# Reading a nanobody interface on a gp18 domain protein

The nanobody studied here covers a patch of β-strands and neighbouring loops that mixes hydrophobic side chains, acidic residues and accessible backbone. The patch belongs to a cyanophage baseplate Pam3 plug gp18 domain-containing protein from Enterobacterales, and the sequence shown may be just one domain of it.

Target: MLSINEIPLSADNQQFSIAIAGASYKMAVSWRDPVWCLDLFRDDSTPLALALPLVSGADLLAQHIYLNLGFALVVGTDIVGQENPTKTDLGITSHLYVVTE

Starting nanobody: QVQLQESGGGLVQPGGSLRLSCAASGSISGLISMGWYRQTPGNQRELVATITSNGITTYADSLKGRFTISRENAENTVYLQMNSLKPEDTAIYYCKYLRLDSLGRLEDYWGQGTQVTVSS

Predicted starting complex, target first:
């Protein structure tokens, strides 16, 4: 059974800690024109995946399955025809989801 | 495959109310969100409201609290309560179902639409 939850974001550069499936992580989200990017760290700041572009369609961590993290990160946009979050709509009409088993 | 059936559209006078419903069936696992969109002739479908699987709602700014989206998890049904209807709300209203497939890909499914006409 999949559990799917939105990670609340704002249209600002931000850093935060998040618990996913019983483990703690850190995320940094920053605008790197023309896309938003996400950096993922363990709680101790060990980097796991850096500069993941927030693009819609598939798991952002698809190239990082070897890490055995046990979750996926997926981006969706509410506006028809829009592929990626814009600089101003992140967390408003564009969304980051975490998917766990 | 997800199939969506909208209902509740019709003709209503300005100031009136309608409640749209959309029932999802088929391969309905992996739900991310359901939503309502509307379309007038010559224009693209525009966002009305969405609700996530865990109940977070988003509304188009122009609706100013006149519309409320809600969802019945056990029935896989989403509703749109539309109050204080105006002639500019006249459109075909479409339900959208957004899911994650078993390969980790986003899939959009759309209903056939239900006509809402606001006219005296």
């Amino acid at each position: 059974m999949l559990s799917i939850n939105e990670i609340p974001l704002s249209a600002d550069n931000q850093q935060f800690s998040i618990a996913i499936a019983g483990a703690s992580y850190k995320m940094a989200v920053s605008w790197r024109d023309p896309v938003w990017c996400l950096d993922l760290f363990r709680d101790d700041s060990t980097p796991l995946a850096l500069a993941l572009p927030l693009v819609s369609g598939a798991d952002l961590l698809a190239q990082h399955i070897y890490l055995n993290l046990g979750f996926a990160l997926v981006v969706g946009t509410d506006i028809v025809g829009q592929e990626n979050p814009t600089k101003t709509d992140l967390g408003i009409t564009s969304h980051l989801y975490v998917v766990t088993e | 495959q997800v199939q969506l059936q909208e209902s509740g559209g019709g003709l209503v006078q300005p100031g009136g109310s309608l409640r749209l419903s959309c029932a999802a069936s088929g391969s309905i696992s992996g739900l991310i969100s359901m939503g309502w969109y509307r379309q007038t002739p010559g224009n693209q479908r525009e966002l009305v409201a969405t609700i996530t699987s865990n109940g977070i709602t988003t509304y188009a700014d122009s609706l100013k609290g006149r519309f409320t989206i809600s969802r019945e998890n056990a029935e896989n049904t989403v509703y749109l309560q539309m109050n204080s209807l105006k002639p500019e709300d006249t459109a075909i209203y479409y339900c959208k179902y957004l899911r994650l497939d078993s390969l980790g890909r986003l899939e959009d499914y759309w209903g056939q639409g239900t006509q809402v006409t606001v006219s005296s």

Numbering runs sequentially along each chain and follows no antibody scheme. All structures are predictions, and each outcome comes from comparing modelled interfaces, with nothing measured.

At the start, the binder's CDR1 rests against target I4 and Y97, while CDR2 hydrogen-bonds to target I4 and N5. CDR3 covers target V74 and V99 and pairs its backbone with target G57 and D59. Framework residues meet the target loop from D78 to V80. Each variant makes one substitution in the running best, initially this starting design.

## 1. Position 53 in CDR2

Changing S to L at position 53 leaves predicted affinity about the same. The serine's hydrogen bond to the backbone of target I4 disappears, and leucine finds no lasting contact. Binder N54 picks up a bond to that same backbone, which may compensate. The starting design remains the running best.

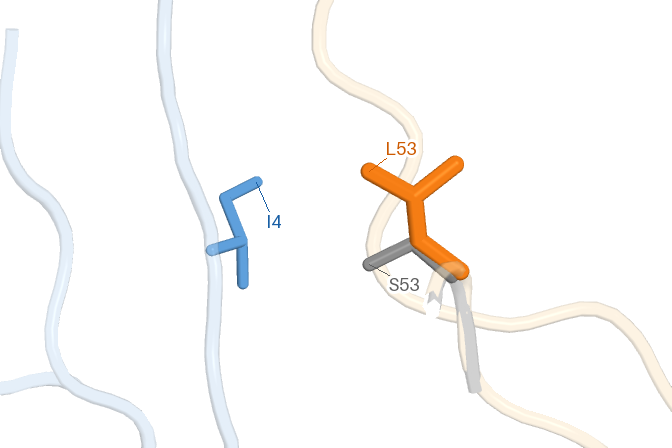
S to L at position 53 beside target I4, with the old side chain gray, the new one orange and target residues blue. Here and below, any dashes link polar atoms that lie close in one sampled model; a bond that most other predictions lack is treated as absent in the text.

## 2. Position 98 in CDR3

With L to R at position 98, predicted affinity rises sharply. Leucine has no stable partner, whereas arginine hydrogen-bonds to the backbone of target T77. Its long side chain ends in hydrogen-bond donors, and its positive charge plausibly suits the neighbourhood of acidic target D78. This variant becomes the running best.

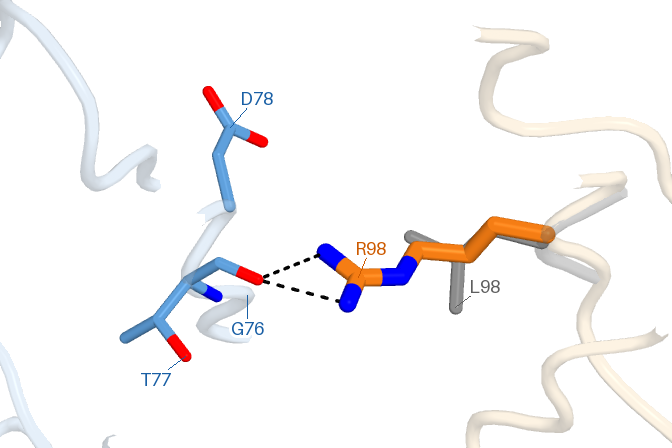
L to R at position 98, with target G76, T77 and D78.

## 3. Position 52 in CDR2

Predicted affinity falls with T to L at position 52. Threonine only grazes target E6, and leucine grazes both E6 and Y97. Binder R98 gains contact with target G76 and a hydrogen bond to Y97, yet the variant still loses. A nonpolar side chain may be a poor neighbour for the glutamate. T52 stays.

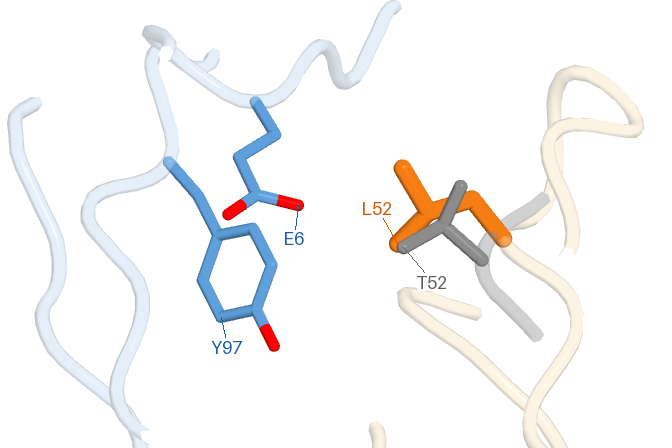
T to L at position 52, with target E6 and Y97.

## 4. Position 98 in CDR3

Substituting R to H at position 98 makes predicted affinity fall steeply. The complex cannot be modelled with confidence, so the histidine's contacts are unknown. Being shorter and mostly neutral, it may be unable to replace arginine's bond to the target T77 backbone. R98 is kept.

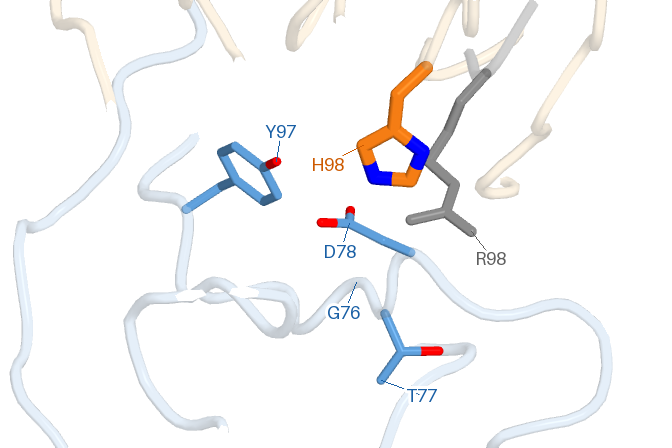
R to H at position 98, with target G76, T77, D78 and Y97.

## 5. Position 96 in CDR3

For K to T at position 96, predicted affinity falls. Lysine lightly touches target T77 and D78, while threonine makes no persistent contact. Such light contact explains little by itself, but charges attract over a distance, so the cost may lie in removing a positive charge near D78. Lysine stays.

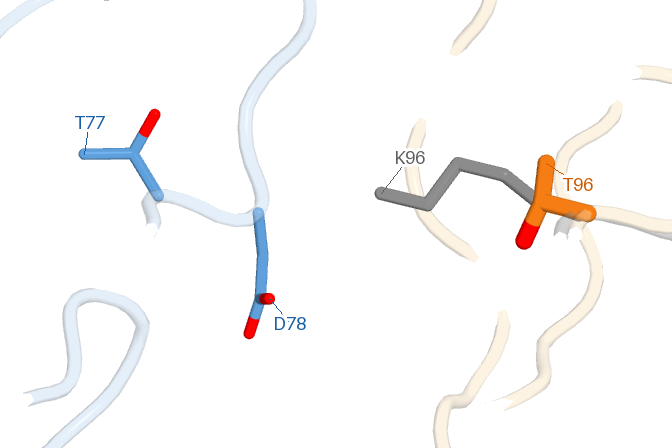
K to T at position 96, with target T77 and D78.

## 6. Position 54 in CDR2

N to T at position 54 has no clear effect on predicted affinity. Asparagine hydrogen-bonds to target N5, whereas threonine merely brushes I4 and N5. The bond seems to be worth little, perhaps because water can satisfy the same groups. The running best is unchanged.

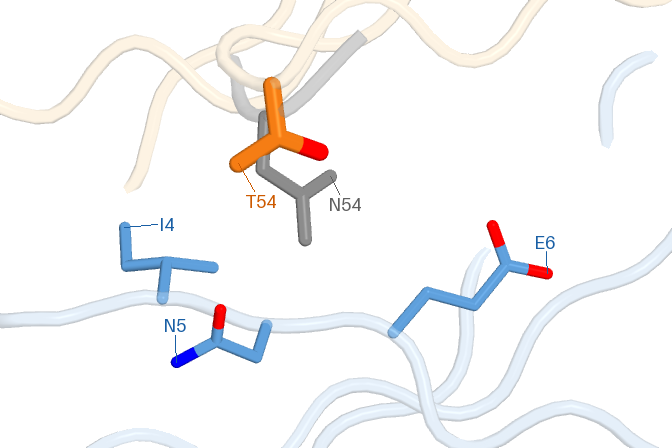
N to T at position 54, with target I4, N5 and E6.

## 7. Position 58 in CDR2

When the substitution is T to V at position 58, predicted affinity falls. Threonine hydrogen-bonds to the backbone of target I92 and rests against T93. Valine has nearly the same shape but no hydroxyl, and only skims target D78, I92, T93 and H95. It probably gives up the bond without offering close contact in return. T58 stays.

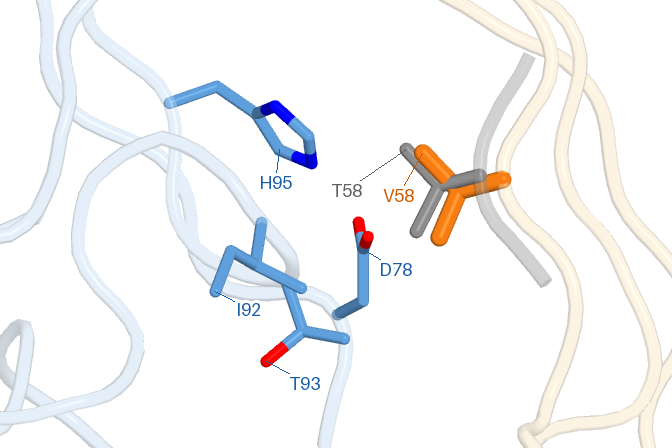
T to V at position 58, with target D78, I92, T93 and H95.

## 8. Position 100 in CDR3

Predicted affinity holds steady with L to I at position 100. Leucine lies against target I4, V74 and V99, and isoleucine keeps the last two. This hydrophobic patch appears to accept either isomer. The substitution is not carried forward.

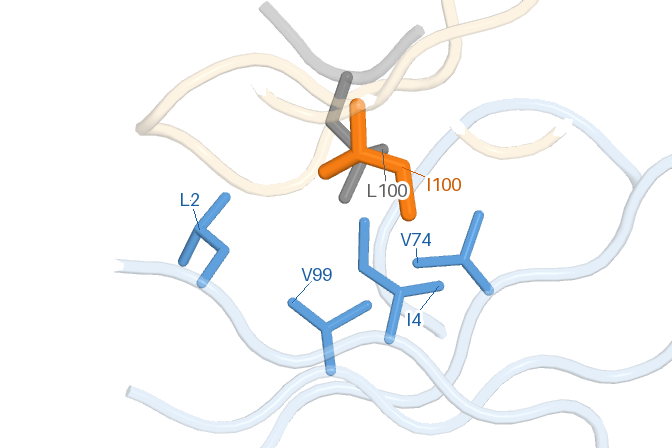
L to I at position 100, with target L2, I4, V74 and V99.

## 9. Position 53 in CDR2

Changing S to Y at position 53 makes predicted affinity fall. In the running best, serine only grazes target I4. Tyrosine presses against I4 and N5, hydrogen-bonds to the backbone of both, and makes a further bond to N5. These contacts do not explain the loss, a reminder that a busier interface need not be a better one. Serine stays.

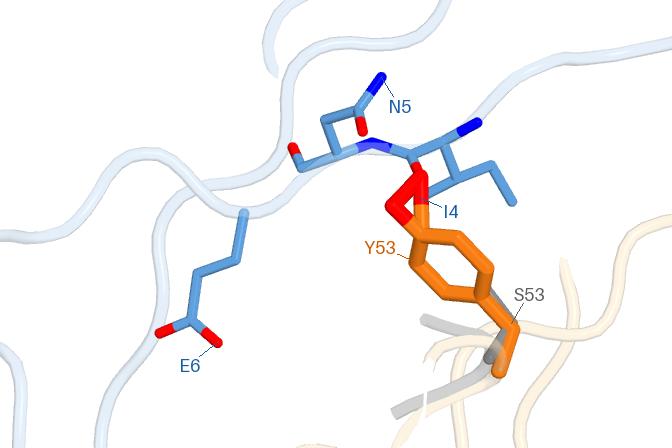
S to Y at position 53, with target I4, N5 and E6.

## 10. Position 98 in CDR3

R to S at position 98 brings a large fall in predicted affinity. The bond to the target T77 backbone is gone, and serine finds no replacement. New contact between binder I56 and target E6 does not make up for it. Polarity alone seems insufficient without arginine's reach or charge, and R98 remains.

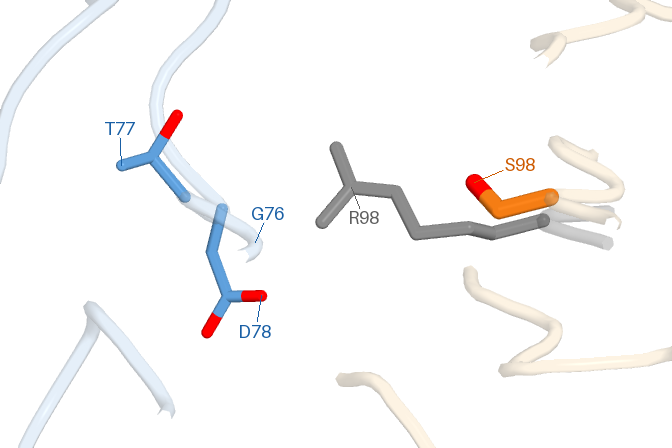
R to S at position 98, with target G76, T77 and D78.

## 11. Position 58 in CDR2

With T to I at position 58, predicted affinity falls heavily. No reliable binding arrangement emerges, so the cause is uncertain. Like valine, isoleucine lacks the hydroxyl that could bond to the target I92 backbone, and its branched shape may fit poorly beside T93. Threonine is retained.

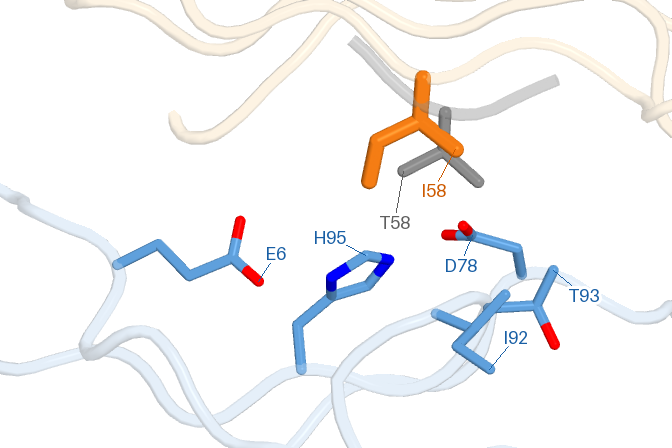
T to I at position 58, with target E6, D78, I92, T93 and H95.

## 12. Position 56 in CDR2

The substitution I to L at position 56 leaves predicted affinity essentially level. Isoleucine brushes target E6, and leucine sits more firmly against it. Nonpolar contact with a charged residue presumably offers little reward. The running best keeps I56.

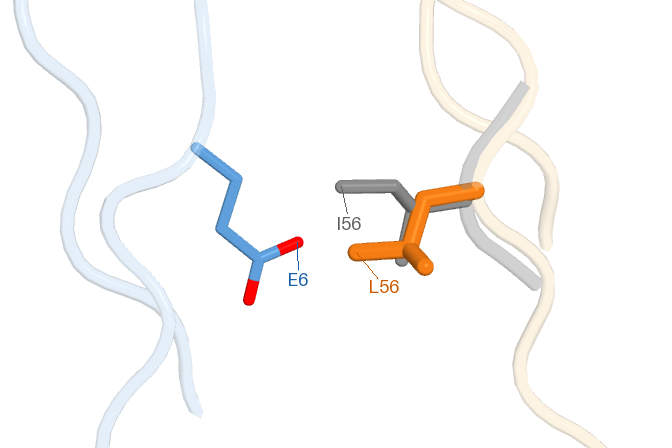
I to L at position 56, with target E6.

## 13. Position 100 in CDR3

Predicted affinity rises with L to V at position 100. Valine keeps contact with target I4 and V99 but gives up V74. Meanwhile, binder G104 regains the backbone hydrogen bond to target D59 seen in the starting design. The smaller hydrophobic side chain may let CDR3 settle more closely. This variant, carrying R98 and V100, becomes the running best.

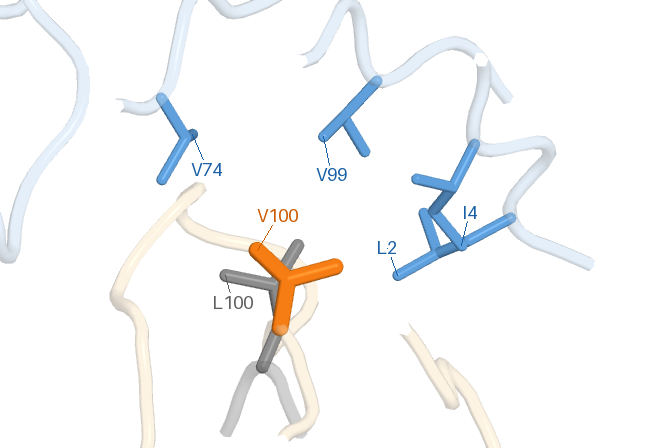
L to V at position 100, with target L2, I4, V74 and V99.

## 14. Position 52 in CDR2

On changing T to N at position 52, predicted affinity rises. Where threonine hardly reaches target E6, asparagine forms a hydrogen bond with it. An amide extends farther and can donate to a carboxylate, which would explain why it helps where the similarly sized leucine hurts. N52 joins the running best.

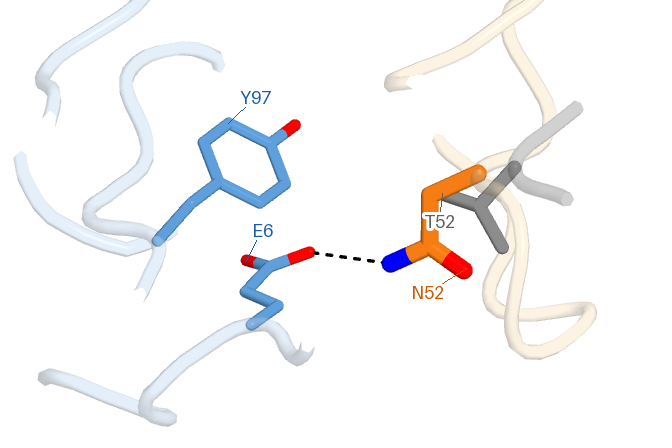
T to N at position 52, with target E6 and Y97.

## 15. Position 100 in CDR3

V to H at position 100 makes predicted affinity fall markedly. Valine contacts target I4 and V99, while histidine lies against L2 and I4. Hydrogen bonds vanish from binder N52 to target E6, binder T58 to target I92, and binder G104 to target D59.

Binder R98 gains a salt bridge to target D78 and binder L106 meets target Y97, without recovering the loss. The polar ring probably fits this hydrophobic patch badly and shifts the binder. V100 stays.

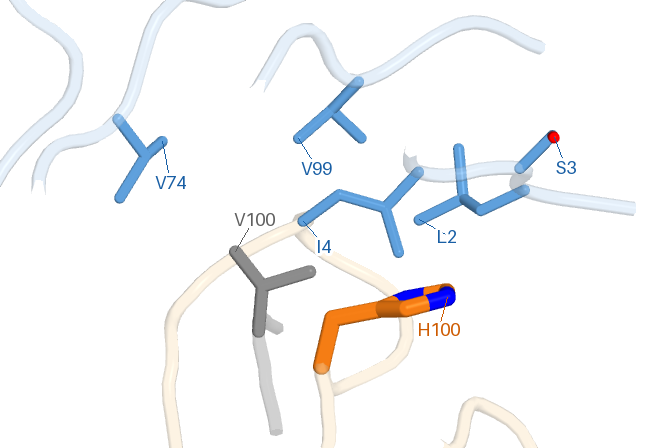
V to H at position 100, with target L2, S3, I4, V74 and V99.

## 16. Position 98 in CDR3

With V100 and N52 now present, R to H at position 98 again makes predicted affinity fall steeply. Histidine only skims target G76 in place of bonding to the T77 backbone, and binder I32 loses contact with target I4. This supports the idea that histidine lacks the necessary reach or charge. Arginine stays.

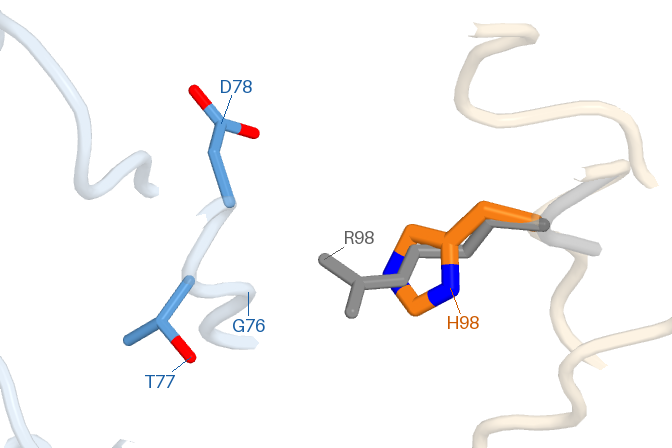
R to H at position 98, with target G76, T77 and D78.

## 17. Position 32 in CDR1

For I to S at position 32, predicted affinity falls a long way. Serine still touches target I4 and Y97, but offers much less nonpolar surface. Binder G104 loses its backbone bond to target D59, and binder L106 loses both its bond and its close contact with target G57.

New contacts join binder T58, R98 and L106 to target I92, D78 and Y97 respectively, the middle pair as a salt bridge. The rearrangement suggests that isoleucine helps seat the whole binder, and I32 is kept.

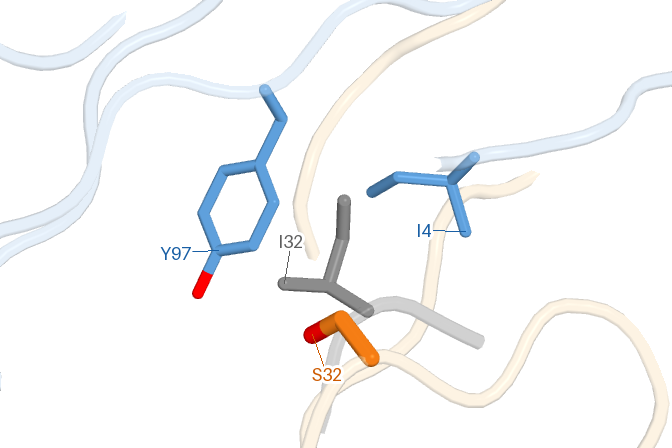
I to S at position 32, with target I4 and Y97.

## 18. Position 56 in CDR2

Predicted affinity scarcely moves with I to N at position 56. Both side chains only brush target E6, so this asparagine does not reproduce the bond made from position 52. A suitable chemical group evidently also needs suitable placement. The running best is unchanged.

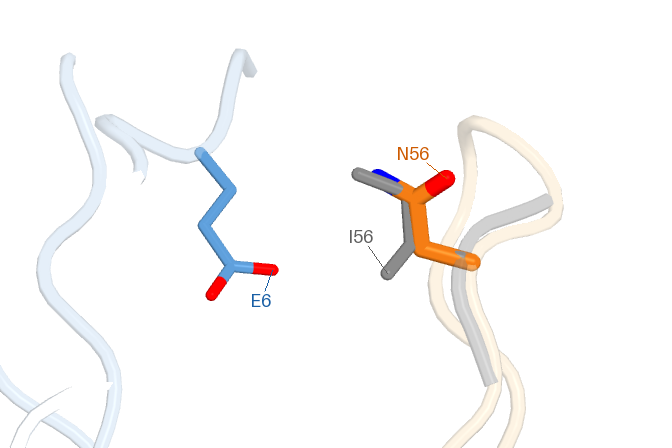
I to N at position 56, with target E6.

## 19. Position 58 in CDR2

Substituting T to F at position 58 leaves predicted affinity about where it is. The bond to the target I92 backbone is lost, but phenylalanine lies against both I92 and T93. Binder R98 gains a salt bridge to target D78, while binder L47 loses contact with D78 and binder N52 loses its bond to target E6.

The flat ring may compensate through broad contact in a way that valine and isoleucine do not, although those were tested in an earlier background. T58 stays.

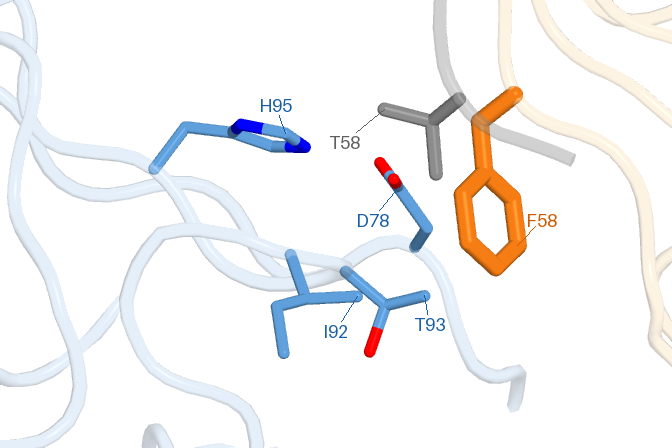
T to F at position 58, with target D78, I92, T93 and H95.

## The best design

The best design carries L to R at position 98, L to V at position 100 and T to N at position 52. Its predicted affinity is far above that of the start, and its interface is modelled with confidence.

Final nanobody: QVQLQESGGGLVQPGGSLRLSCAASGSISGLISMGWYRQTPGNQRELVATINSNGITTYADSLKGRFTISRENAENTVYLQMNSLKPEDTAIYYCKYRRVDSLGRLEDYWGQGTQVTVSS

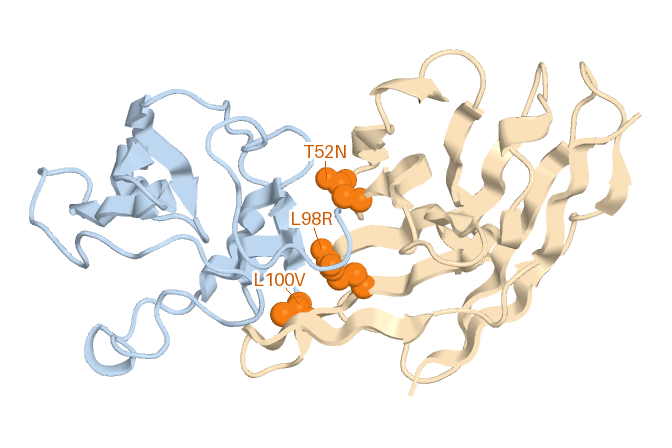
The whole final complex, with the target pale blue, the binder pale orange and side chains that differ from the start as orange spheres.

## What this target wants

The predictions favor arginine at binder position 98, reaching the target T77 backbone, and lysine at 96 near target D78. They favor hydrophobic residues against target I4: isoleucine at 32, also meeting Y97, and a compact valine at 100, also meeting V99. In CDR2, asparagine at 52 suits target E6, and threonine at 58 suits the target I92 backbone, with phenylalanine about equal.

The modelled interface also includes binder Y37, L47, T50 and W110 along target D78 to V80, and backbone bonds from binder G104 and L106 to target D59 and G57. None of these binder residues is varied here. Binder positions 54 and 56 tolerate the changes tried, and 53 tolerates leucine.

The predictions argue against leucine, histidine or serine at 98, threonine at 96, serine at 32, histidine at 100, leucine at 52, tyrosine at 53, and valine or isoleucine at 58. They favor keeping the existing bonds together, since a new contact often fails to repay losses elsewhere.